The target is a RidA family protein from Micrococcaceae, possibly a single domain of it. The site is a stretch of helices and adjoining loops, with acidic side chains around a hydrophobic patch.

Target sequence: MRKEITAPQVPLGRHYSHAVRSGNMVYTTGQVPVDANGKTVGDDIVTQAGQVFENLASILDAAGAGFDDVVKTTMYVTNIEDVALLSDLRSEVFGDTKPASVGIQVPRLWDPQHLIEIEVIAQVND

Starting minibinder, 76 residues: MSAESLLRKRRLIRRRKRRRNIEIMLKIILLALLRNAGIADLVERVDAKAEDENVAVGVIHFKDGSTITVRGTFPN

Computed backbone of the complex, before any changes:
């Protein structure tokens, strides 16, 4: 069974869901560093990544999942050298969980203020 | 195990995941605040523990042994 997930504190576009839950699997849209009002939070990647993880937490919660359920992360950054700055934050978020992870540099994200975007795939066994 | 028992188990697991999520969110928020205040280098660690599905308590441990305790409320 497929269910479209919406988290109330995360801005939503017209043509997508925050996540789709299909059976045990949760697929999130890419999250960007905007608050509930759609305003970009921070001008450095660490502050921006914090907001991205807050948005993902809200979406995962709405889907009945948590960060411990995440099996895959895909991180899009505008400067790959910045990924090293995220080591402590990623450790706080994932703890002992070691999701399959990829980070990739892109020329820019949709909003040029954004330095990072993250999507995740989670597997929930409930 | 019955269908009813499985549903009850799933609700308990979801509540535990929710508690873990708000612990993580509080840690992220506190680390961001400490960075923005320019004092992150003075911090040894930040701990967080959920009291329930809507409340987490964080403790900022400074390298000099001092602490700040913060209570965060996370509505559904």
């Amino acid at each position: 069974m497929r269910k479209e997930i919406t988290a109330p504190q995360v801005p939503l576009g017209r043509h997508y869901s925050h996540a789709v839950r299909s059976g045990n699997m949760v697929y999130t849209t890419g999250q960007v560093p905007v608050d509930a009002n759609g305003k970009t939070v921070g001008d450095d990647i660490v502050t921006q990544a914090g907001q991205v993880f807050e948005n993902l937490a809200s979406i995962l919660d709405a889907a009945g999942a948590g960060f411990d359920d995440v099996v895959k992360t895909t991180m899009y950054v505008t400067n790959i050298e910045d990924v090293a700055l995220l080591s402590d934050l990623r450790s706080e978020v994932f703890g002992d969980t070691k999701p399959a992870s990829v980070g990739i540099q892109v020329p820019r994200l949709w909003d040029p203020q954004h330095l990072i975007e993250i999507e995740v795939i989670a597997q929930v066994n409930d | 195990m019955s269908a009813e028992s499985l549903l009850r188990k799933r609700r308990l697991i979801r509540r535990r995941k929710r508690r873990r999520n708000i612990e993580i969110m509080l840690k992220i928020i506190l680390l961001a605040l400490l960075r923005n205040a320019g004092i992150a280098d003075l911090v040894e660690r930040v701990d967080a523990k959920a009291e329930d599905e809507n409340v987490a308590v964080g403790v900022i441990h400074f390298k000099d042994g001092s602490t700040i305790t913060v209570r965060g409320t996370f509505p559904n």

Nobody measured binding here; all structures and outcomes are computed predictions. Each round edited the best binder so far, the incumbent, on its first helix unless noted.

Round 1 made Asn36Glu, where the asparagine only grazed target Thr47. Carrying it, the design was probably a stronger binder, and it became the incumbent. The glutamate had no lasting target contact, so the contacts do not explain the gain.

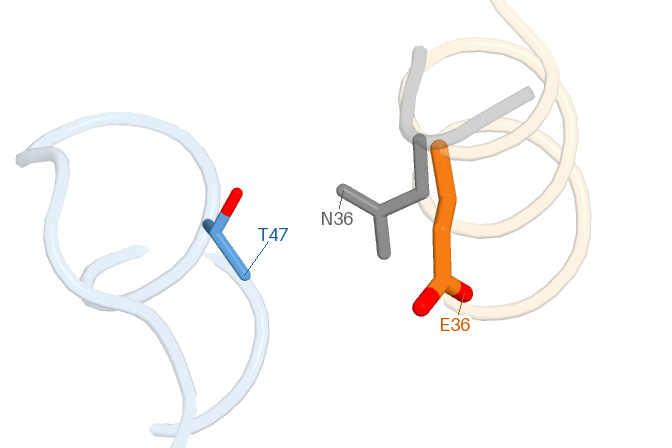
Asn36Glu near target Thr47, with the old side chain gray, the new one orange and target residues blue. Here and below, any dashes link polar atoms that lie close in one sampled model; a bond that most other predictions lack is treated as absent in the text.

Round 2 tried Ile29Arg, replacing an isoleucine that lay against target Glu54. This was a predicted gain for binding and was kept. The arginine preserved that contact and added a salt bridge, probably a better match for an acidic neighbor than a plain hydrocarbon.

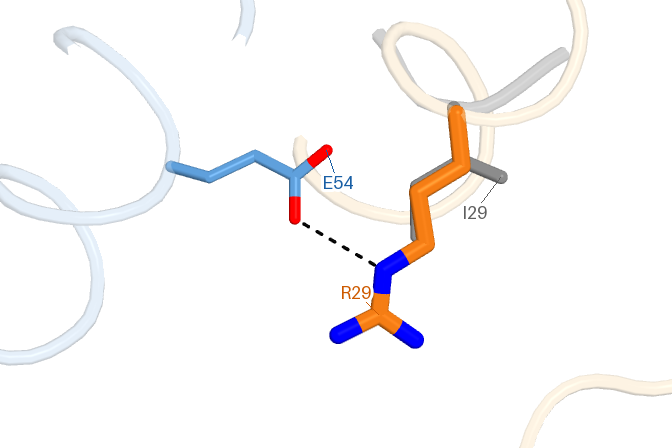
Ile29Arg beside target Glu54.

Round 3 paired Lys17Arg with Lys27Leu. Lys17 had touched target Ala65 and salt-bridged Asp69, while Lys27 bridged to target Glu92. What followed was a large predicted impairment. Arg17 kept its partners and added backbone hydrogen bonds to target Gly64 and Asn125, but Leu27 merely rested against Glu92. The lost charge pair is a plausible cause, though it was not isolated.

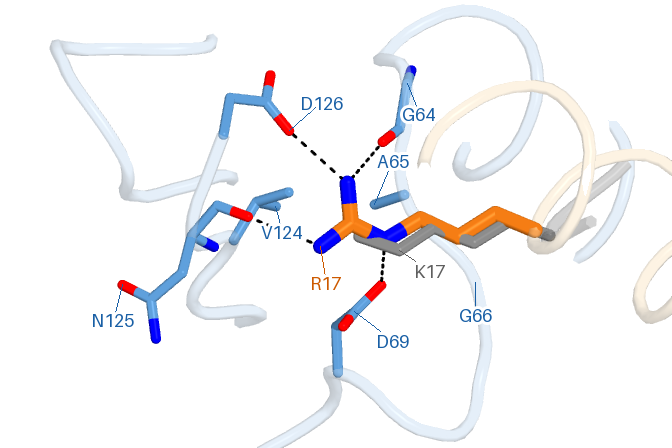
Lys17Arg with target Gly64, Ala65, Asp69 and Asn125.

Round 4 combined Ile24Tyr and Leu31Val. Ile24 had sat against target Phe67 and Val93, and Leu31 hardly reached Glu92. This variant was probably a much weaker binder than the incumbent. It could not be placed reliably on the target, so there were no contacts to read. Tyrosine may have been too bulky for that hydrophobic spot.

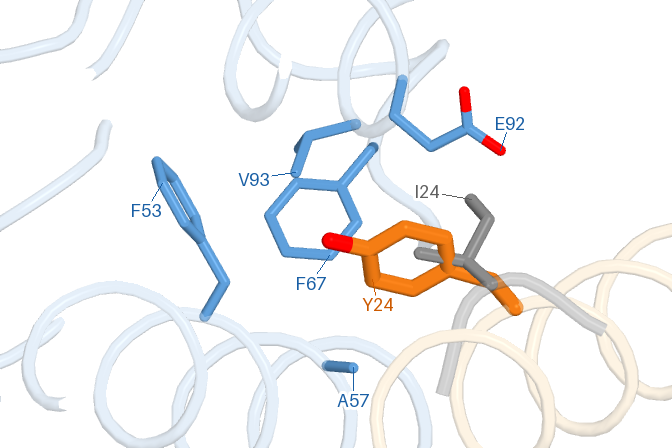
Ile24Tyr with target Phe67 and Val93.

Round 5 brought Ile28Tyr and Val55Thr. Ile28 had contacted target Gly50, Phe53 and Glu54; Val55, on the binder's second strand, had no stable partner. The pair was a computed gain and was carried forward. Tyr28 spanned target Gly50 and Leu89, while Thr55 stayed out of contact. Binder Arg20 and Asn21 gained hydrogen bonds to the target's Glu92 backbone and Asp61, respectively. A ring may suit the room left by a glycine, but neither edit was tested alone.

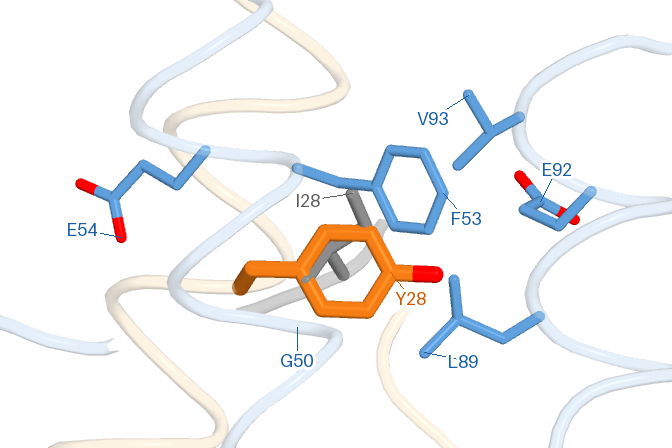
Ile28Tyr with target Gly50, Phe53, Glu54 and Leu89.

Round 6 made Tyr28Ser and Arg35Leu. Besides the ring over target Gly50 and Leu89, this replaced an arginine that touched Gly42 and Thr47 and salt-bridged Asp43 and Asp44. Modelled binding suffered badly. The binder shifted, Ser28 scarcely reached the target, and Leu35 lay on target Val46. Lost bulk and lost charge could both have contributed.

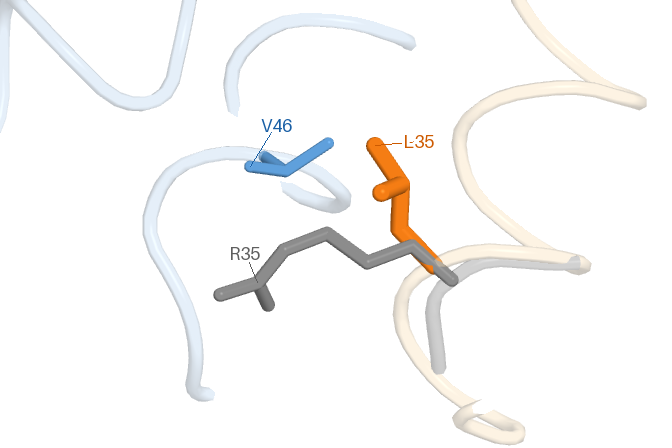
Arg35Leu near target Val46, with the old binder superposed on the new pose.

Round 7 tested Arg18His, where the arginine had formed a salt bridge with target Asp61. The result probably bound about as well as the incumbent, which stayed. Histidine still touched Asp61 and hydrogen-bonded to it, apparently an adequate substitute.

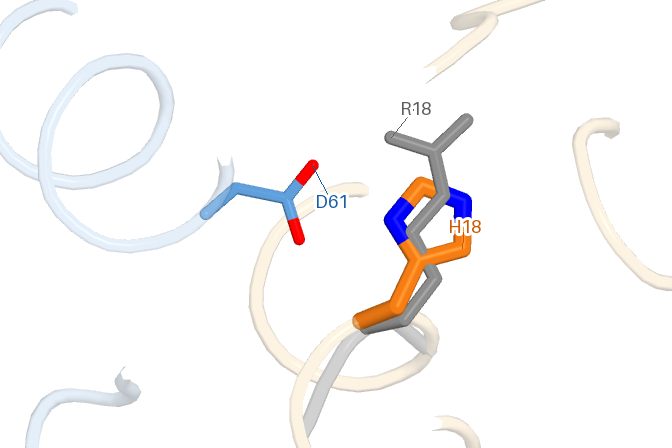
Arg18His beside target Asp61.

Round 8 joined Lys17Arg to Arg35Lys, at positions paired with target Asp69 and with Asp43 and Asp44, respectively. The combination was binding-neutral in the prediction and was not adopted. Arg17 added a bridge to target Asp126 and a hydrogen bond to the Gly64 backbone; Lys35 held Asp44 but lost Asp43. Keeping both charges may have sufficed, or opposing effects may have cancelled.

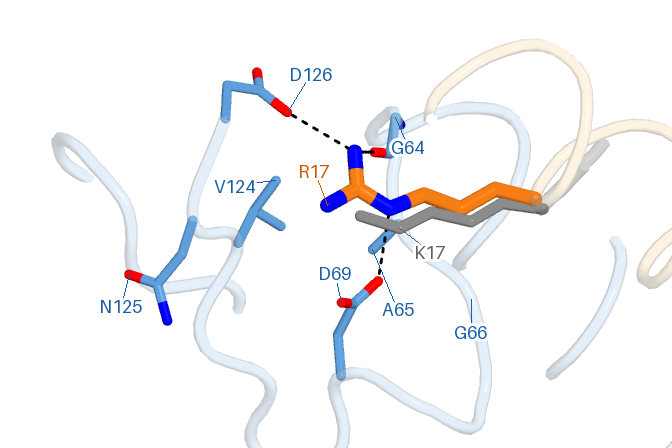
Lys17Arg with target Gly64, Asp69 and Asp126.

Round 9 changed the binder by Ile24Lys, at a residue then nestled against target Ala57 and Phe67. A severe drop in predicted binding followed. Lysine still touched Phe67 and hydrogen-bonded to the backbone of target Glu92 and Val93. Those bonds probably could not repay the cost of moving a charge out of water into hydrophobic surroundings.

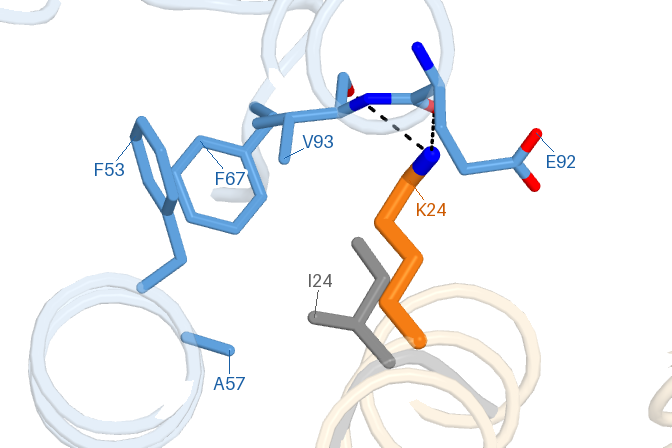
Ile24Lys with target Ala57, Phe67, Glu92 and Val93.

Round 10 coupled Lys17Arg with Arg20Tyr. Lys17 had paired with target Asp69, and Arg20 had held Glu92 by both side chain and backbone. With these edits the binder was probably far weaker. Arg17 retained its bridge, while Tyr20 met target Phe67 and bonded to the backbone of Glu92 and Val93. The missing Glu92 salt bridge is the likelier explanation, since Arg17 had been tolerated in round 8.

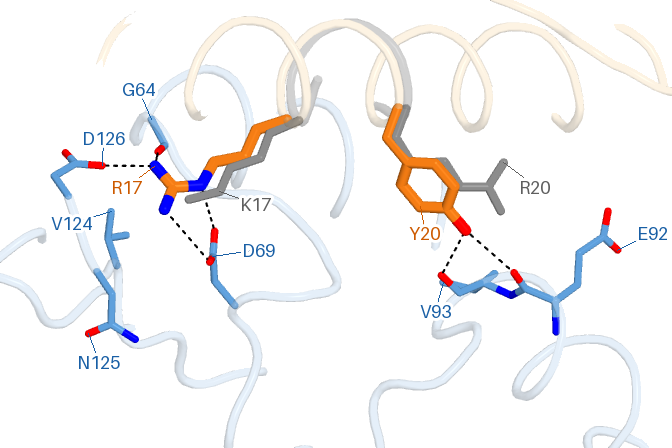
Lys17Arg and Arg20Tyr with target Gly64, Asp69, Glu92 and Val93.

Round 11 introduced Arg18Glu and Lys27Met, replacing the partners of target Asp61 and Glu92. This was a heavy loss for predicted binding, and no dependable pose emerged. An acid facing Asp61 and an uncharged residue facing Glu92 could each have been responsible.

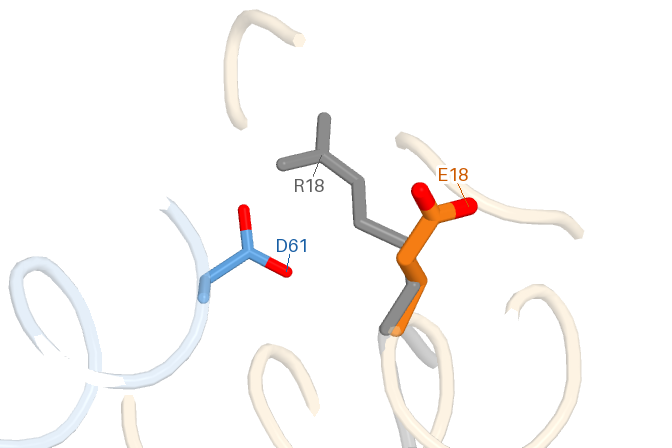
Arg18Glu with target Asp61.

Round 12 made Met25Arg, where methionine had lain across target Glu54, Ala57 and Ser58. The computed effect was a large impairment. Arginine touched the same residues and added a hydrogen bond to Ser58, so the contacts alone do not account for it. Partly burying a charged group may have been costly.

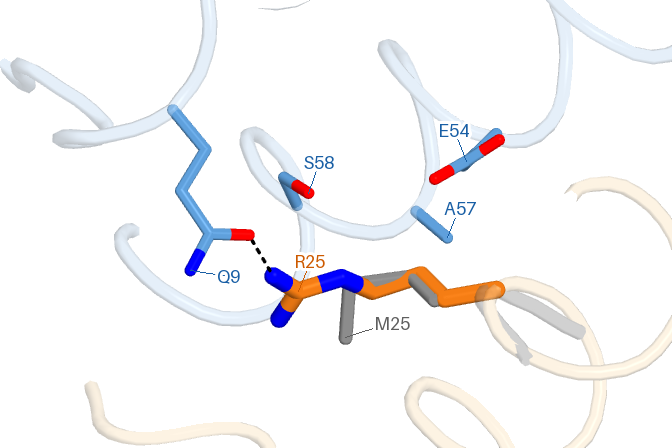
Met25Arg with target Glu54, Ala57 and Ser58.

Round 13 tried Tyr28Phe with Arg29Val. The tyrosine had covered target Gly50 and Leu89, and the arginine had bonded to Glu54. The variant was probably a weaker binder than the incumbent. Phe28 kept the ring's contacts and also reached target Glu54 and Val93, while Val29 touched Glu54 without a salt bridge. Round 2 suggests that bridge mattered, though the tyrosine hydroxyl may have too.

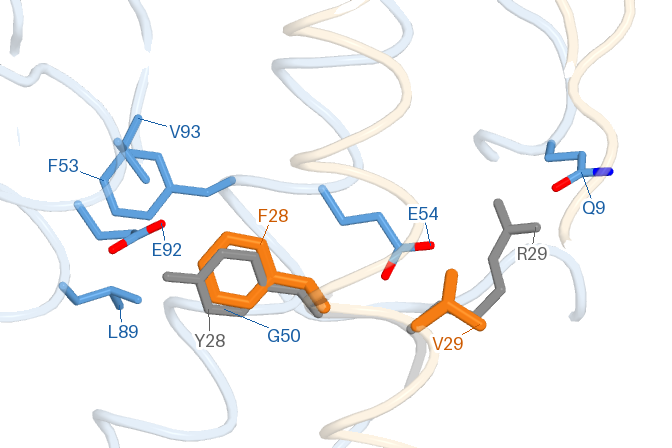
Tyr28Phe and Arg29Val with target Gly50, Glu54, Leu89 and Val93.

Round 14 applied Lys17Asp to the partner of target Asp69. It was a predicted loss for binding. The aspartate touched target Gly66 and sat close to Asp68 and Asp69, presumably turning attraction into repulsion.

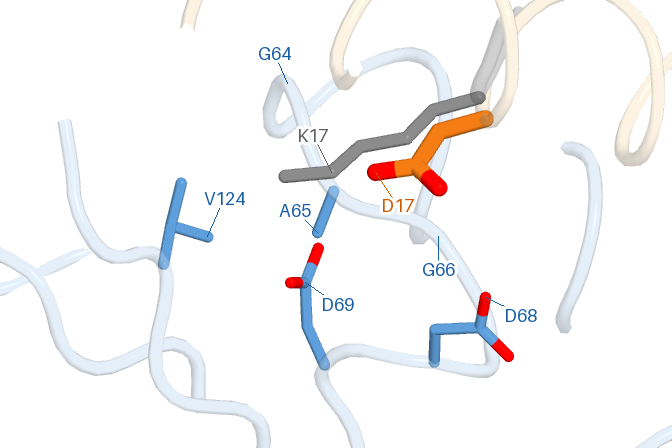
Lys17Asp with target Gly66, Asp68 and Asp69.

Round 15 combined Arg10Asn and Ile24Gly. Arg10 had leaned on target Asp126, and Ile24 on Ala57 and Phe67. Expected binding fell sharply. Asn10 only brushed Asp126, Gly24 had no persistent contact, and the binder moved on the target. Glycine offers no side chain for packing and tends to destabilize helices, which may explain much of the drop.

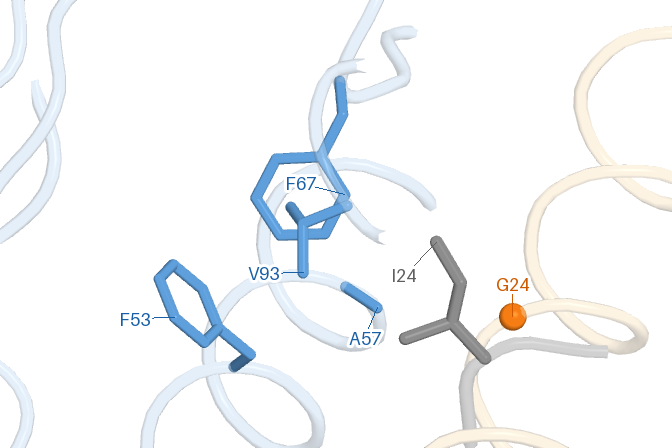
Ile24Gly with target Ala57 and Phe67.

Round 16 made Lys27Glu and Ala32Glu. Lys27 had bridged to target Glu92, while Ala32 lay just within reach of Val41 and Gln51. Carrying both, the design probably bound far more weakly. Glu27 faced the like charge of Glu92, and Glu32 pressed on Val41. Repulsion is a likely cause, possibly compounded by an acid against a nonpolar side chain.

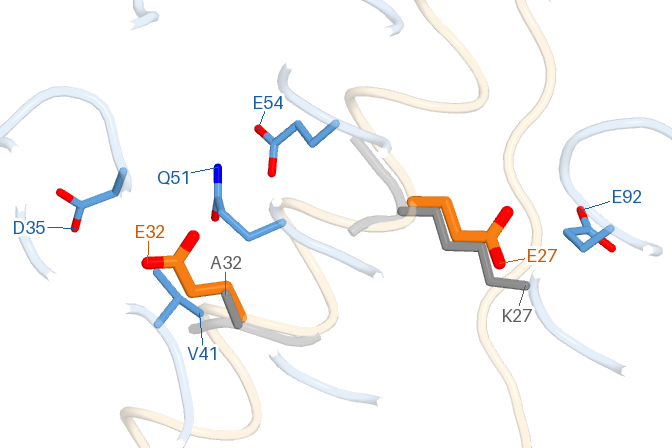
Lys27Glu and Ala32Glu with target Val41, Gln51 and Glu92.

Round 17 tested Met25Ser, at the residue covering target Glu54, Ala57 and Ser58. This was a large computed loss. Serine reached only Glu54, and binder Ile24 also lost touch with target Ala57. Together with round 12, this suggests the position needs both length and nonpolar character.

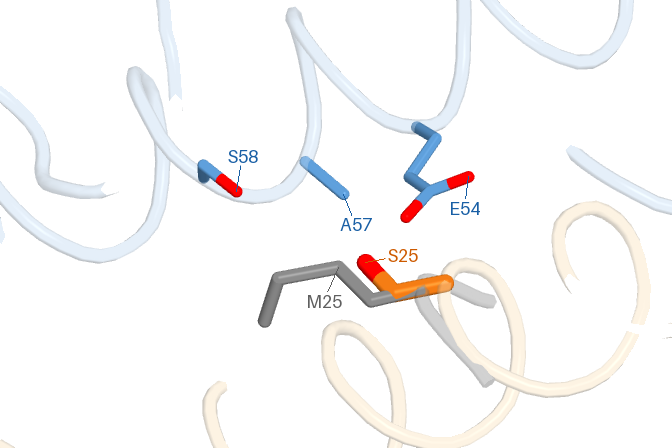
Met25Ser with target Glu54, Ala57 and Ser58.

Round 18 changed the binder by Arg10Ser, where arginine had rested on target Asp126. No net effect was predicted, and the incumbent stayed. Serine made little contact, but binder Arg14 picked up a salt bridge to Asp126, perhaps compensating. That tolerance points toward Ile24Gly as the main problem in round 15.

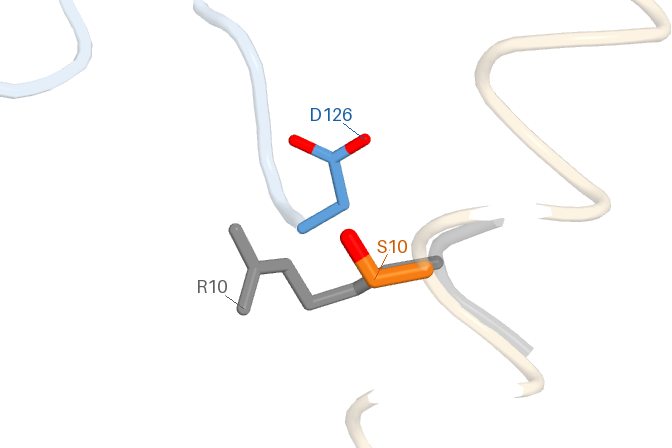
Arg10Ser near target Asp126.

Round 19 put Lys17Arg together with Met25Arg. The lysine had paired with target Asp69, and the methionine had covered Glu54, Ala57 and Ser58. This binder was probably much weaker than the incumbent, even though Arg17 gained a bridge to target Asp126 and Arg25 one to Asp61. As Met25Arg alone had fared similarly, extra charge pairs apparently could not replace the methionine's packing.

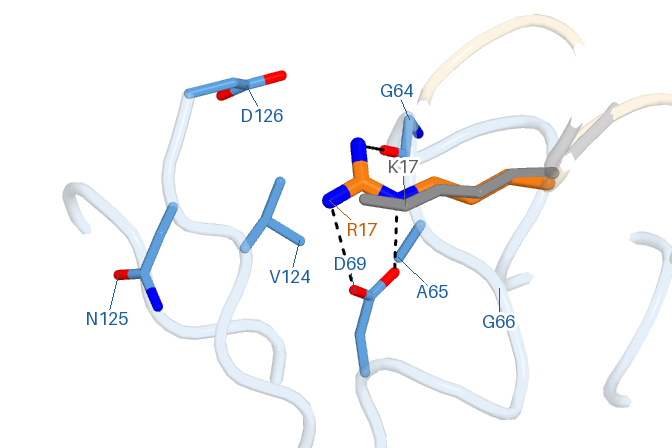
Lys17Arg with target Gly64, Asp69 and Asp126.

The best design overall was the incumbent from round 5, carrying Ile28Tyr, Ile29Arg, Asn36Glu and Val55Thr. It was predicted to bind far better than the start, with a confidently modelled interface.

Final sequence: MSAESLLRKRRLIRRRKRRRNIEIMLKYRLLALLREAGIADLVERVDAKAEDENTAVGVIHFKDGSTITVRGTFPN

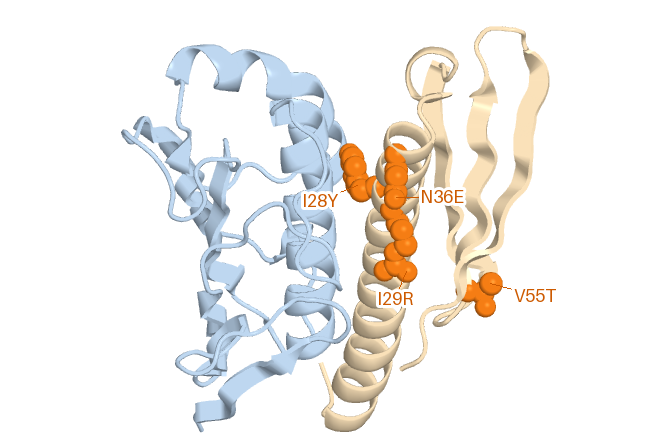
The whole final complex, with the target pale blue, the binder pale orange and side chains that differ from the start as orange spheres.

For this target, the predictions favor a helix with a hydrophobic center and basic flanks. In the center, they favor binder Ile24 against target Ala57 and Phe67, a long nonpolar residue like Met25 across Glu54 to Ser58, and probably an aromatic ring like Tyr28 over Gly50 and Leu89. Around it, they favor positive binder side chains facing target acids: 17 with Asp69, 20 and 27 with Glu92, 29 with Glu54, and 35 with Asp43 and Asp44. The evidence for 20, 27 and 35 comes only from paired edits. Binder position 18 accepted a hydrogen-bonding histidine opposite Asp61, and position 10 tolerated serine.

The predictions disfavor charged or very small residues at binder positions 24 and 25, even where new polar bonds appear, and acids placed directly opposite the target's own.